User: What surface does this minibinder cover on its target, a nitroreductase family deazaflavin-dependent oxidoreductase from Chloroflexota?

Target: MRELTQAERDALGQPSPVDITTTGRRSRQPRRIEIWAHLIEDRIFITSSPGRRNWYANMLAQPDIVLHVKHGTKSDIPVTARPIIDPDERHATFDRIQNLSVYRSRMTLPIAQRIEGSCLVEITLRDA

Starting binder: SIEELYMFLQDFDSDKTIKFIEEYLKNGKKPSKDNPYSLIPGFSYDELLKIKERMKKYGDNDND

Modelled complex:
């Protein structure tokens, strides 16, 4: 079972972006984007405000993706995306992200209005 | 800082954010304070141009 190294934990705990590579749901081509991943007690979450996101649609179609850590260390980590759908889990996860985000940046919308329609995914490490 | 603004803006739709920055740079129309883009006027023309170009290159833009 693959675990994060300390260097990877340190990078993910910084106010710096990562990249992810997803598989385009139509083209089947790799799609690499810059995004924020939230490390909370060794768990990694990716989220957005309400609305459609290409990275989310790609993850639904092919959940095996790559997380690219690029600040302080460089690491390409195979991960699997799990959409968080259960309303109680979504609310708890959004609350932890907002309280534990390194920037504490946030929409002014109440959490109940924010969780409707927002993308929320946990990514977990895969063995190579 | 410009990195903090960029990280914040990544939470929103990439195409809409790029379009808002372009329109702001063109005509200077400020968002209301309860708009998610209310932080944008606090940054310079050159800073916002760099954010826009970074989002165009690395953002979630490809409807695949």

Reply: It covers a target strand around Glu34 and the neighboring loops. The binder's first helix reaches from target Pro17 and Trp36 to Ser49, while its acidic tail lies by target Arg25, Arg26 and Arg31. Every structure and binding outcome here is computed, with nothing measured. Each design is compared with its parent, the best design so far.

User: What do F8T in helix 1 and D64W at the tail's tip do?

Reply: Predicted binding is much weaker. Binder Phe8 only grazes target Arg106, but binder Asp64 hydrogen-bonds to target Arg26 and Ser27 and pairs with Arg31. The variant cannot be placed reliably. Losing the acid is a plausible cause, though neither replacement is isolated.

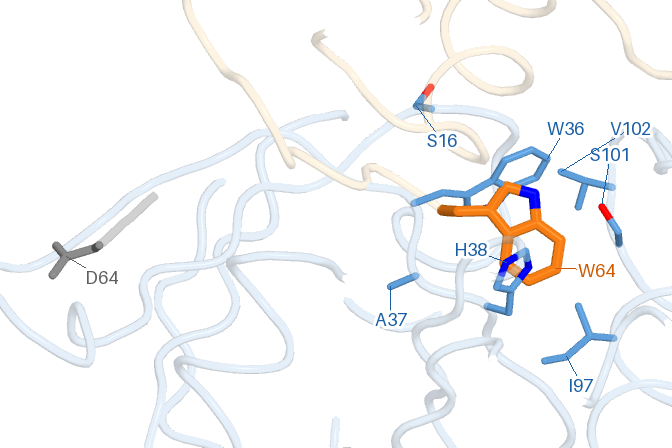
D64W overlaid on the parent's pose, with the old side chain gray, the new one orange, and target residues including Ser16, Trp36 and His38 blue. In every panel, a dashed line is a polar contact in that particular model; the discussion ignores those that don't recur across predictions.

User: And M7Q in helix 1 with Y58F in helix 4?

Reply: The pair is computed to be highly unfavorable. Binder Met7 rests against target Pro15, Ser16, Pro17, Trp36 and Tyr103, a largely nonpolar patch that may suit glutamine poorly. Binder Tyr58 shares a backbone hydrogen bond with target Glu34. No dependable pose emerges, and either replacement could be responsible.

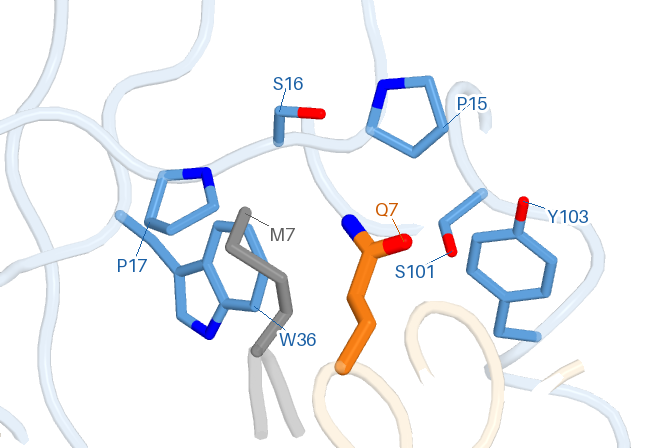
M7Q with target Pro15, Pro17, Trp36 and Tyr103.

User: What about N35D, in a binder loop?

Reply: Predicted affinity is essentially unchanged. Neither residue keeps a steady contact with the target, and the parent stays.

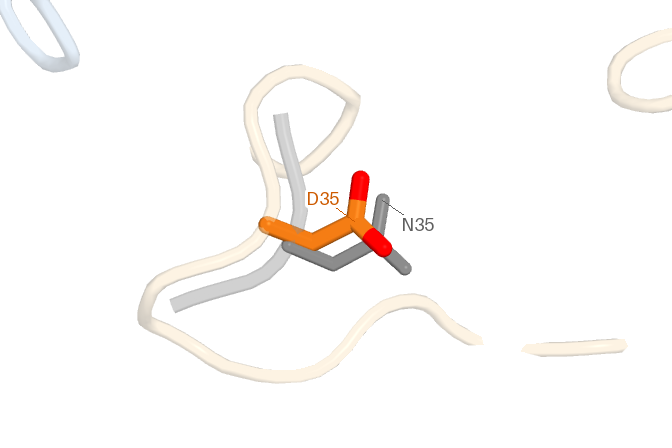
N35D, with no target residue near enough to draw.

User: How does D11N in helix 1 fare alongside Y58F?

Reply: This design is far less likely to bind, by the model. Binder Asp11 sits against target Ser48 and Ser49 and forms a salt bridge with Arg114, which neutral asparagine cannot do. That may matter, but the variant's placement is uncertain and Y58F could contribute.

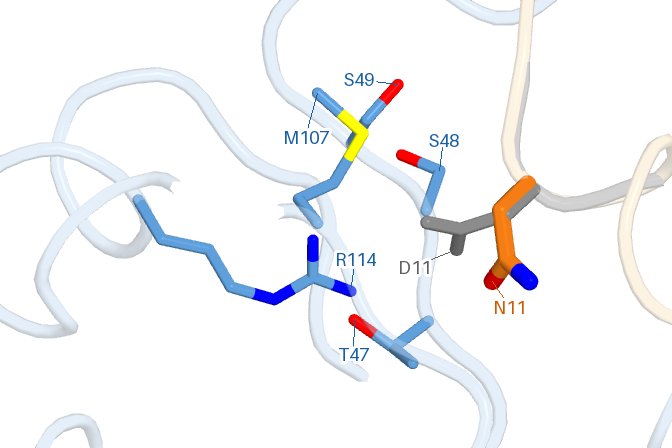
D11N overlaid on the parent's pose, with target Ser48, Ser49 and Arg114.

User: What happens with P41V in helix 3 and N61I in the tail?

Reply: Predicted affinity is higher, and both carry into the new parent. Binder position 41 has no steady target contact, and position 61 only brushes target Asn54, before and after. The pose shifts, however: binder Glu4 gains a salt bridge to target Arg106, binder Gln10 hydrogen-bonds to target Trp36, and binder Met7 trades target Ser16 and Pro17 for Arg106. The benefit seems indirect and cannot be assigned to either replacement.

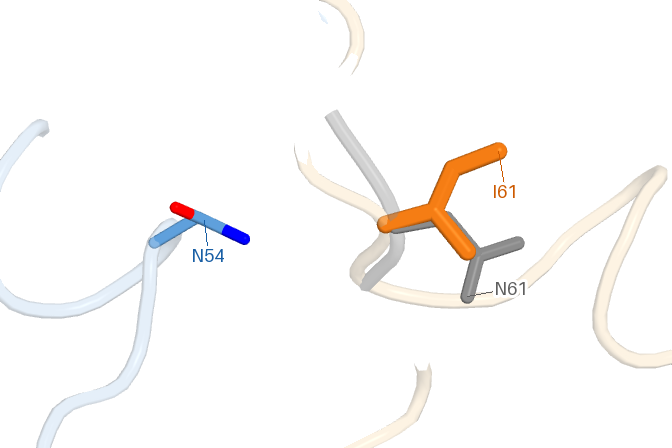
N61I beside target Asn54.

User: And F12Y with D13Y, in the loop after helix 1?

Reply: They are predicted to impair binding severely. Either ring at binder position 12 lies against target Ser49. Binder Asp13 skims target Arg52 and Arg53, whereas tyrosine skims only Arg53. Removing a negative charge near those arginines may cost more than such light contacts suggest.

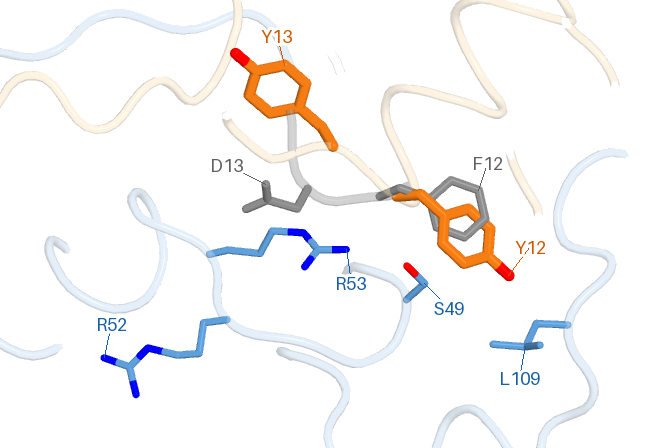
F12Y and D13Y with target Ser49, Arg52, Arg53 and Leu109.

User: What comes of Y6K in helix 1 and D60Y in the tail?

Reply: Predicted affinity is far lower. In the parent, binder Tyr6 hydrogen-bonds to target Glu34, and binder Asp60 to the backbone of target Asn54 and Trp55. The variant has no trustworthy pose. A bulky ring probably cannot reproduce the small acid's bonds, though Y6K may also hurt.

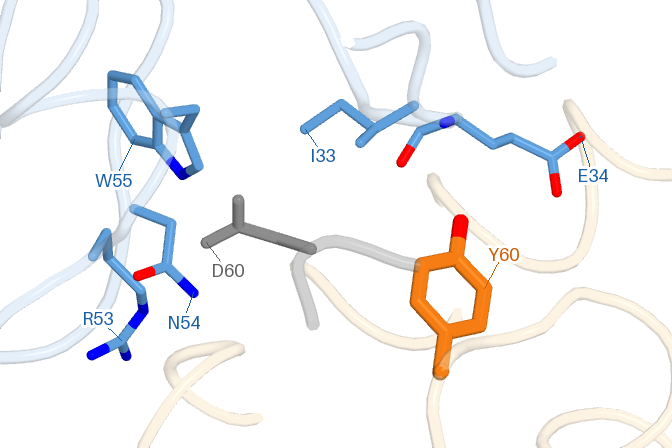
D60Y overlaid on the parent's pose, with target Ile33, Asn54 and Trp55.

User: How about E3F and E4A, early in helix 1?

Reply: Predicted binding is about the same, so neither is kept. Binder Phe3 settles against target Pro17, which the glutamate hardly reaches, while binder Ala4 gives up the salt bridge to target Arg106. The effects may cancel, or both may be small.

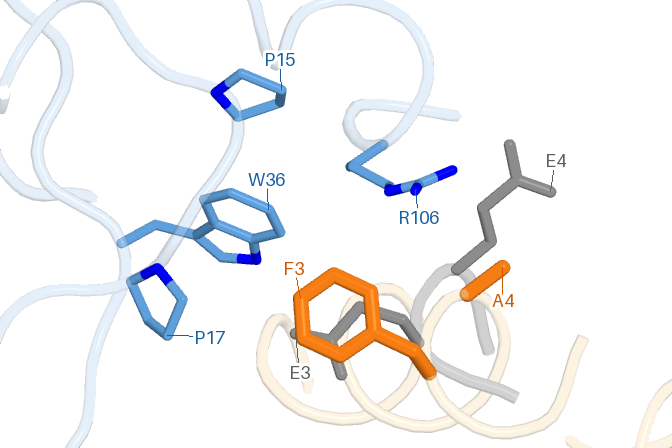
E3F and E4A with target Pro15, Pro17, Trp36 and Arg106.

User: What does R54A do in helix 4?

Reply: It is computed to be unfavorable. Binder Arg54 forms a salt bridge with target Glu34, while alanine makes no lasting contact. Binder Gln10 gains a hydrogen bond to target Glu34 and loses one to Trp36, which apparently does not make up for the charge pair.

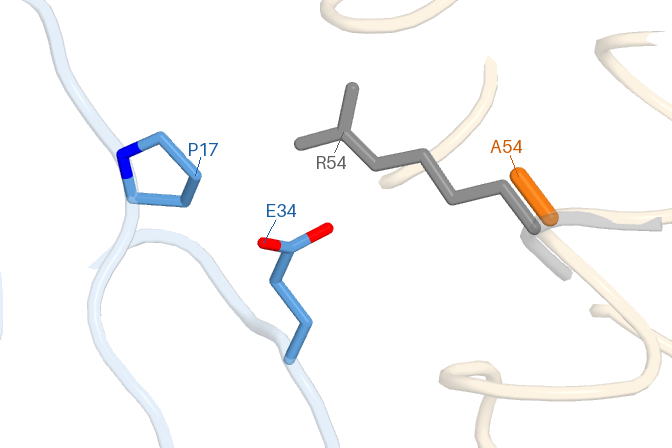
R54A with target Pro17 and Glu34.

User: And D13Y alone?

Reply: Predicted binding is much weaker, so this replacement needs no help from F12Y to do harm. The faint contact with target Arg52 disappears again, as do binder Gln10's bond to target Trp36 and binder Asp62's salt bridge to target Arg26. Longer-range attraction between the acid and the arginines may help hold the pose.

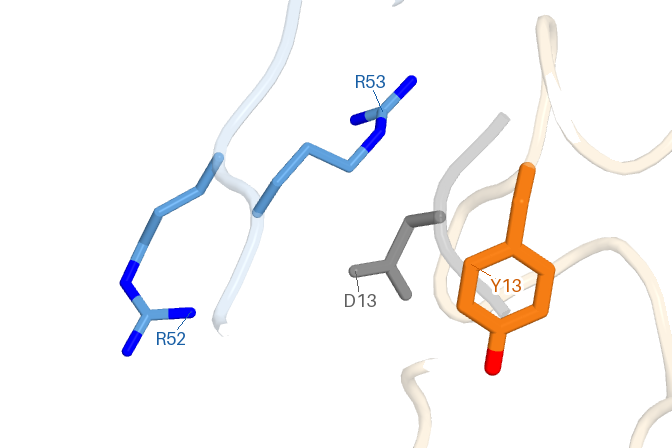
D13Y with target Arg52 and Arg53.

User: What about I40V in helix 3 with D62E in the tail?

Reply: The design is less likely to bind, by the model. Binder position 40 has no stable target contact either way. Binder Asp62 pairs with target Arg26, but glutamate only grazes Arg26 and Asn54, and binder Asp64 loses some packing. Side-chain length may matter as well as charge, although I40V could act through the fold.

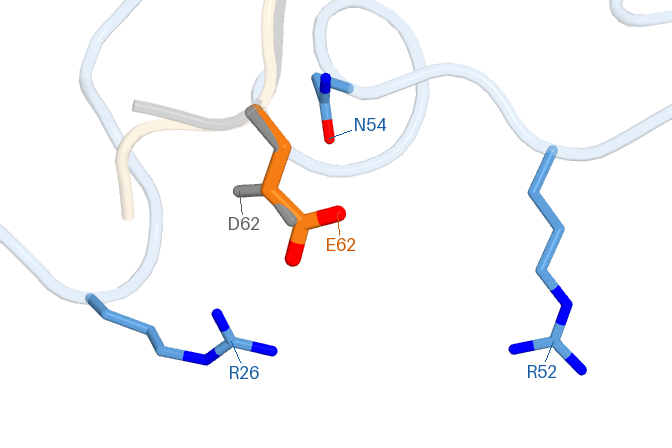
D62E with target Arg26, Arg52 and Asn54.

User: How does D13Y do with I61T in the tail?

Reply: Predicted affinity is much lower. Both positions keep their marginal contacts, while binder Asp62 switches its salt bridge from target Arg26 to Arg31. The local contacts explain little, and since D13Y alone causes a large drop, the threonine's effect is unclear.

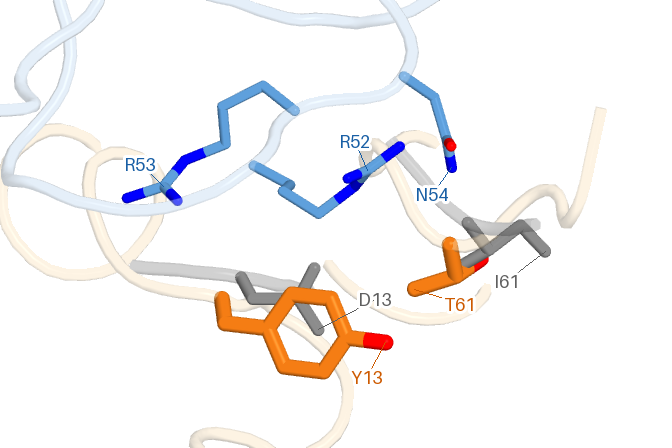
D13Y and I61T with target Arg52, Arg53 and Asn54.

User: And D11N with D13P, where helix 1 ends?

Reply: Together they are computed to be strongly unfavorable. Binder Asn11 keeps backbone hydrogen bonds to target Ser49 and Arg53 but lacks the salt bridge to Arg114. Binder Pro13 now presses against target Arg53. Both replacements remove acids near arginines, a likely cost, though their shares are unknown.

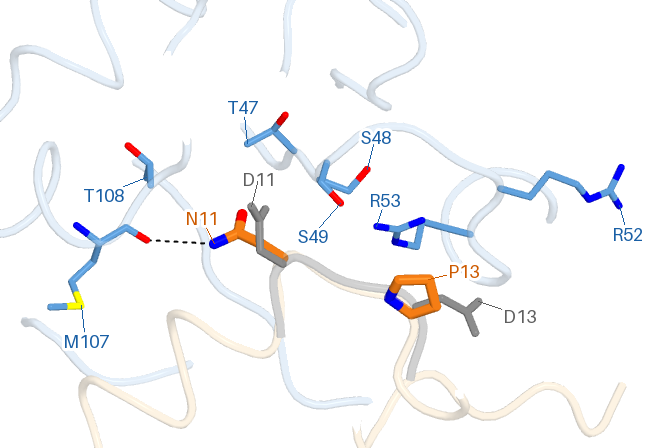
D11N and D13P with target Ser48, Ser49, Arg52, Arg53 and Met107.

User: What does Y58I do in helix 4?

Reply: It is predicted to impair binding greatly. Binder Tyr58 bonds to target Glu34 backbone to backbone, which isoleucine could do in principle, yet no reliable pose is found. The tyrosine side chain may help position that backbone, but the contacts do not show how.

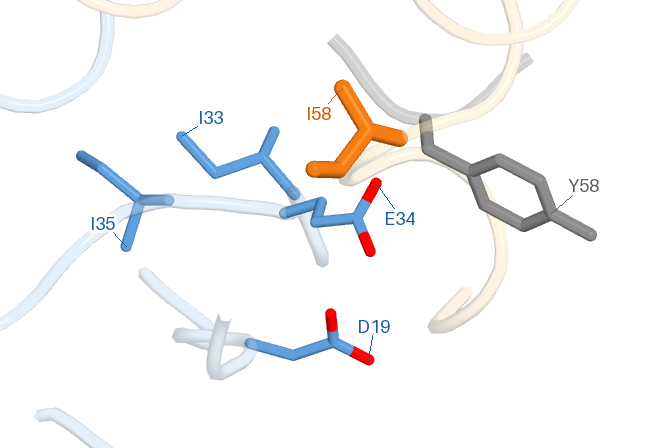
Y58I overlaid on the parent's pose, with target Asp19, Ile33, Glu34 and Ile35.

User: What about N63K in the tail?

Reply: Predicted binding is weaker. Binder Asn63 hydrogen-bonds to target Arg31 through both backbone and side chain, and lysine keeps only the backbone bond. Binder Asp64 also loses packing against target Ser27 and Arg31. A positive charge probably sits poorly among these arginines.

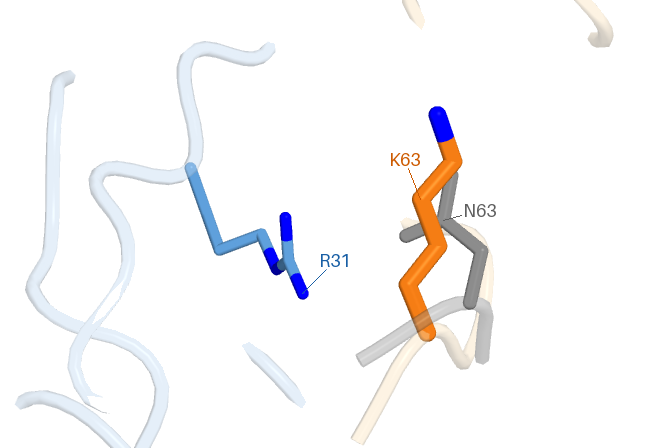
N63K beside target Arg31.

User: How do Q10K in helix 1 and I61N in the tail fare?

Reply: By the model, this design is far less likely to bind. Binder Lys10 keeps glutamine's hydrogen bond to the backbone of target Glu34 but loses its contacts with Trp36. Binder Asn61, like isoleucine, merely brushes target Asn54. A charge may be unwelcome at binder position 10, but I61N also undoes part of an earlier favorable pair.

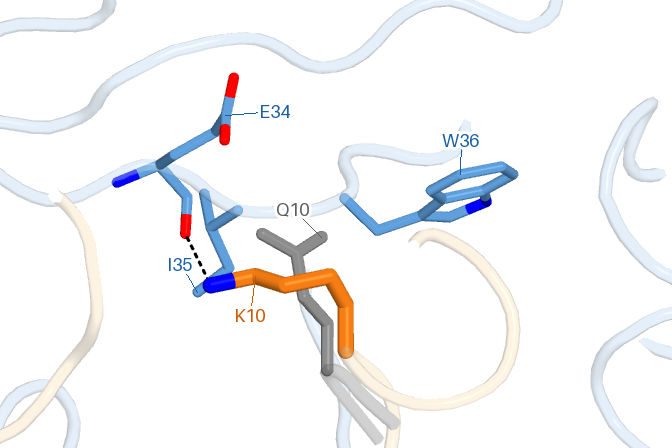
Q10K with target Glu34, Ile35 and Trp36.

User: And Q10L alone?

Reply: It is predicted to improve binding and is kept. Glutamine's hydrogen bonds to target Glu34 and Trp36 give way to leucine packing against Glu34 and Ile35. Binder Tyr6 regains packing against target Glu34, and binder Met7 returns to target Ser16 and Pro17 while leaving Tyr103. Nonpolar fit seems worth more here than those bonds, perhaps because leucine is easier to remove from water.

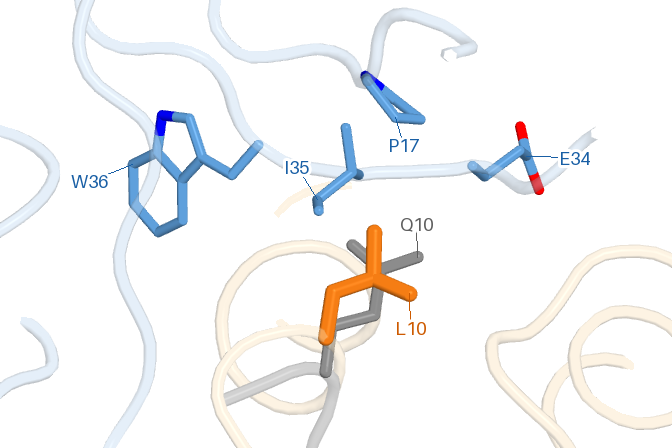
Q10L with target Pro17, Glu34, Ile35 and Trp36.

User: Which design is best overall, and what does this target want?

Reply: The best carries P41V, N61I and Q10L. Its interface is modelled with confidence, and its predicted affinity is far higher than the starting binder's.

Final binder: SIEELYMFLLDFDSDKTIKFIEEYLKNGKKPSKDNPYSLIVGFSYDELLKIKERMKKYGDIDND

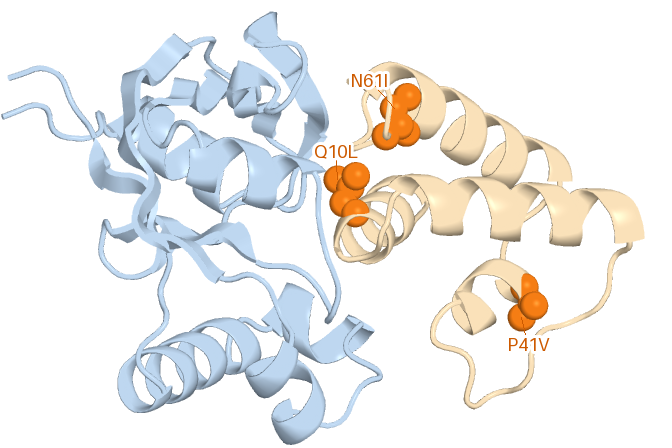
The final complex, with the target pale blue, the binder pale orange, and side chains that differ from the start as orange spheres.

In helix 1, the predictions favor nonpolar side chains at binder Met7 and Leu10, against target Pro15 to Pro17 and Glu34 to Trp36. Around target Glu34, they favor keeping binder Arg54 for its charge and Tyr58 with its backbone bond, alongside hydrogen-bonding Tyr6. Binder Val41 and Ile61 are supported only as a pair.

Elsewhere they favor short acids: binder Asp11 and Asp13 near target Arg114, Arg52 and Arg53, binder Asp60 at the backbone of target Asn54 and Trp55, and binder Asp62 and Asp64 at target Arg26 and Arg31. Among these acids only Asp13 is replaced alone, and the evidence for binder Tyr6 and Met7 also comes from paired replacements.

The predictions argue against tyrosine at binder position 13, alanine at 54, isoleucine at 58 and lysine at 63, and more tentatively against removing or lengthening the tail's acids.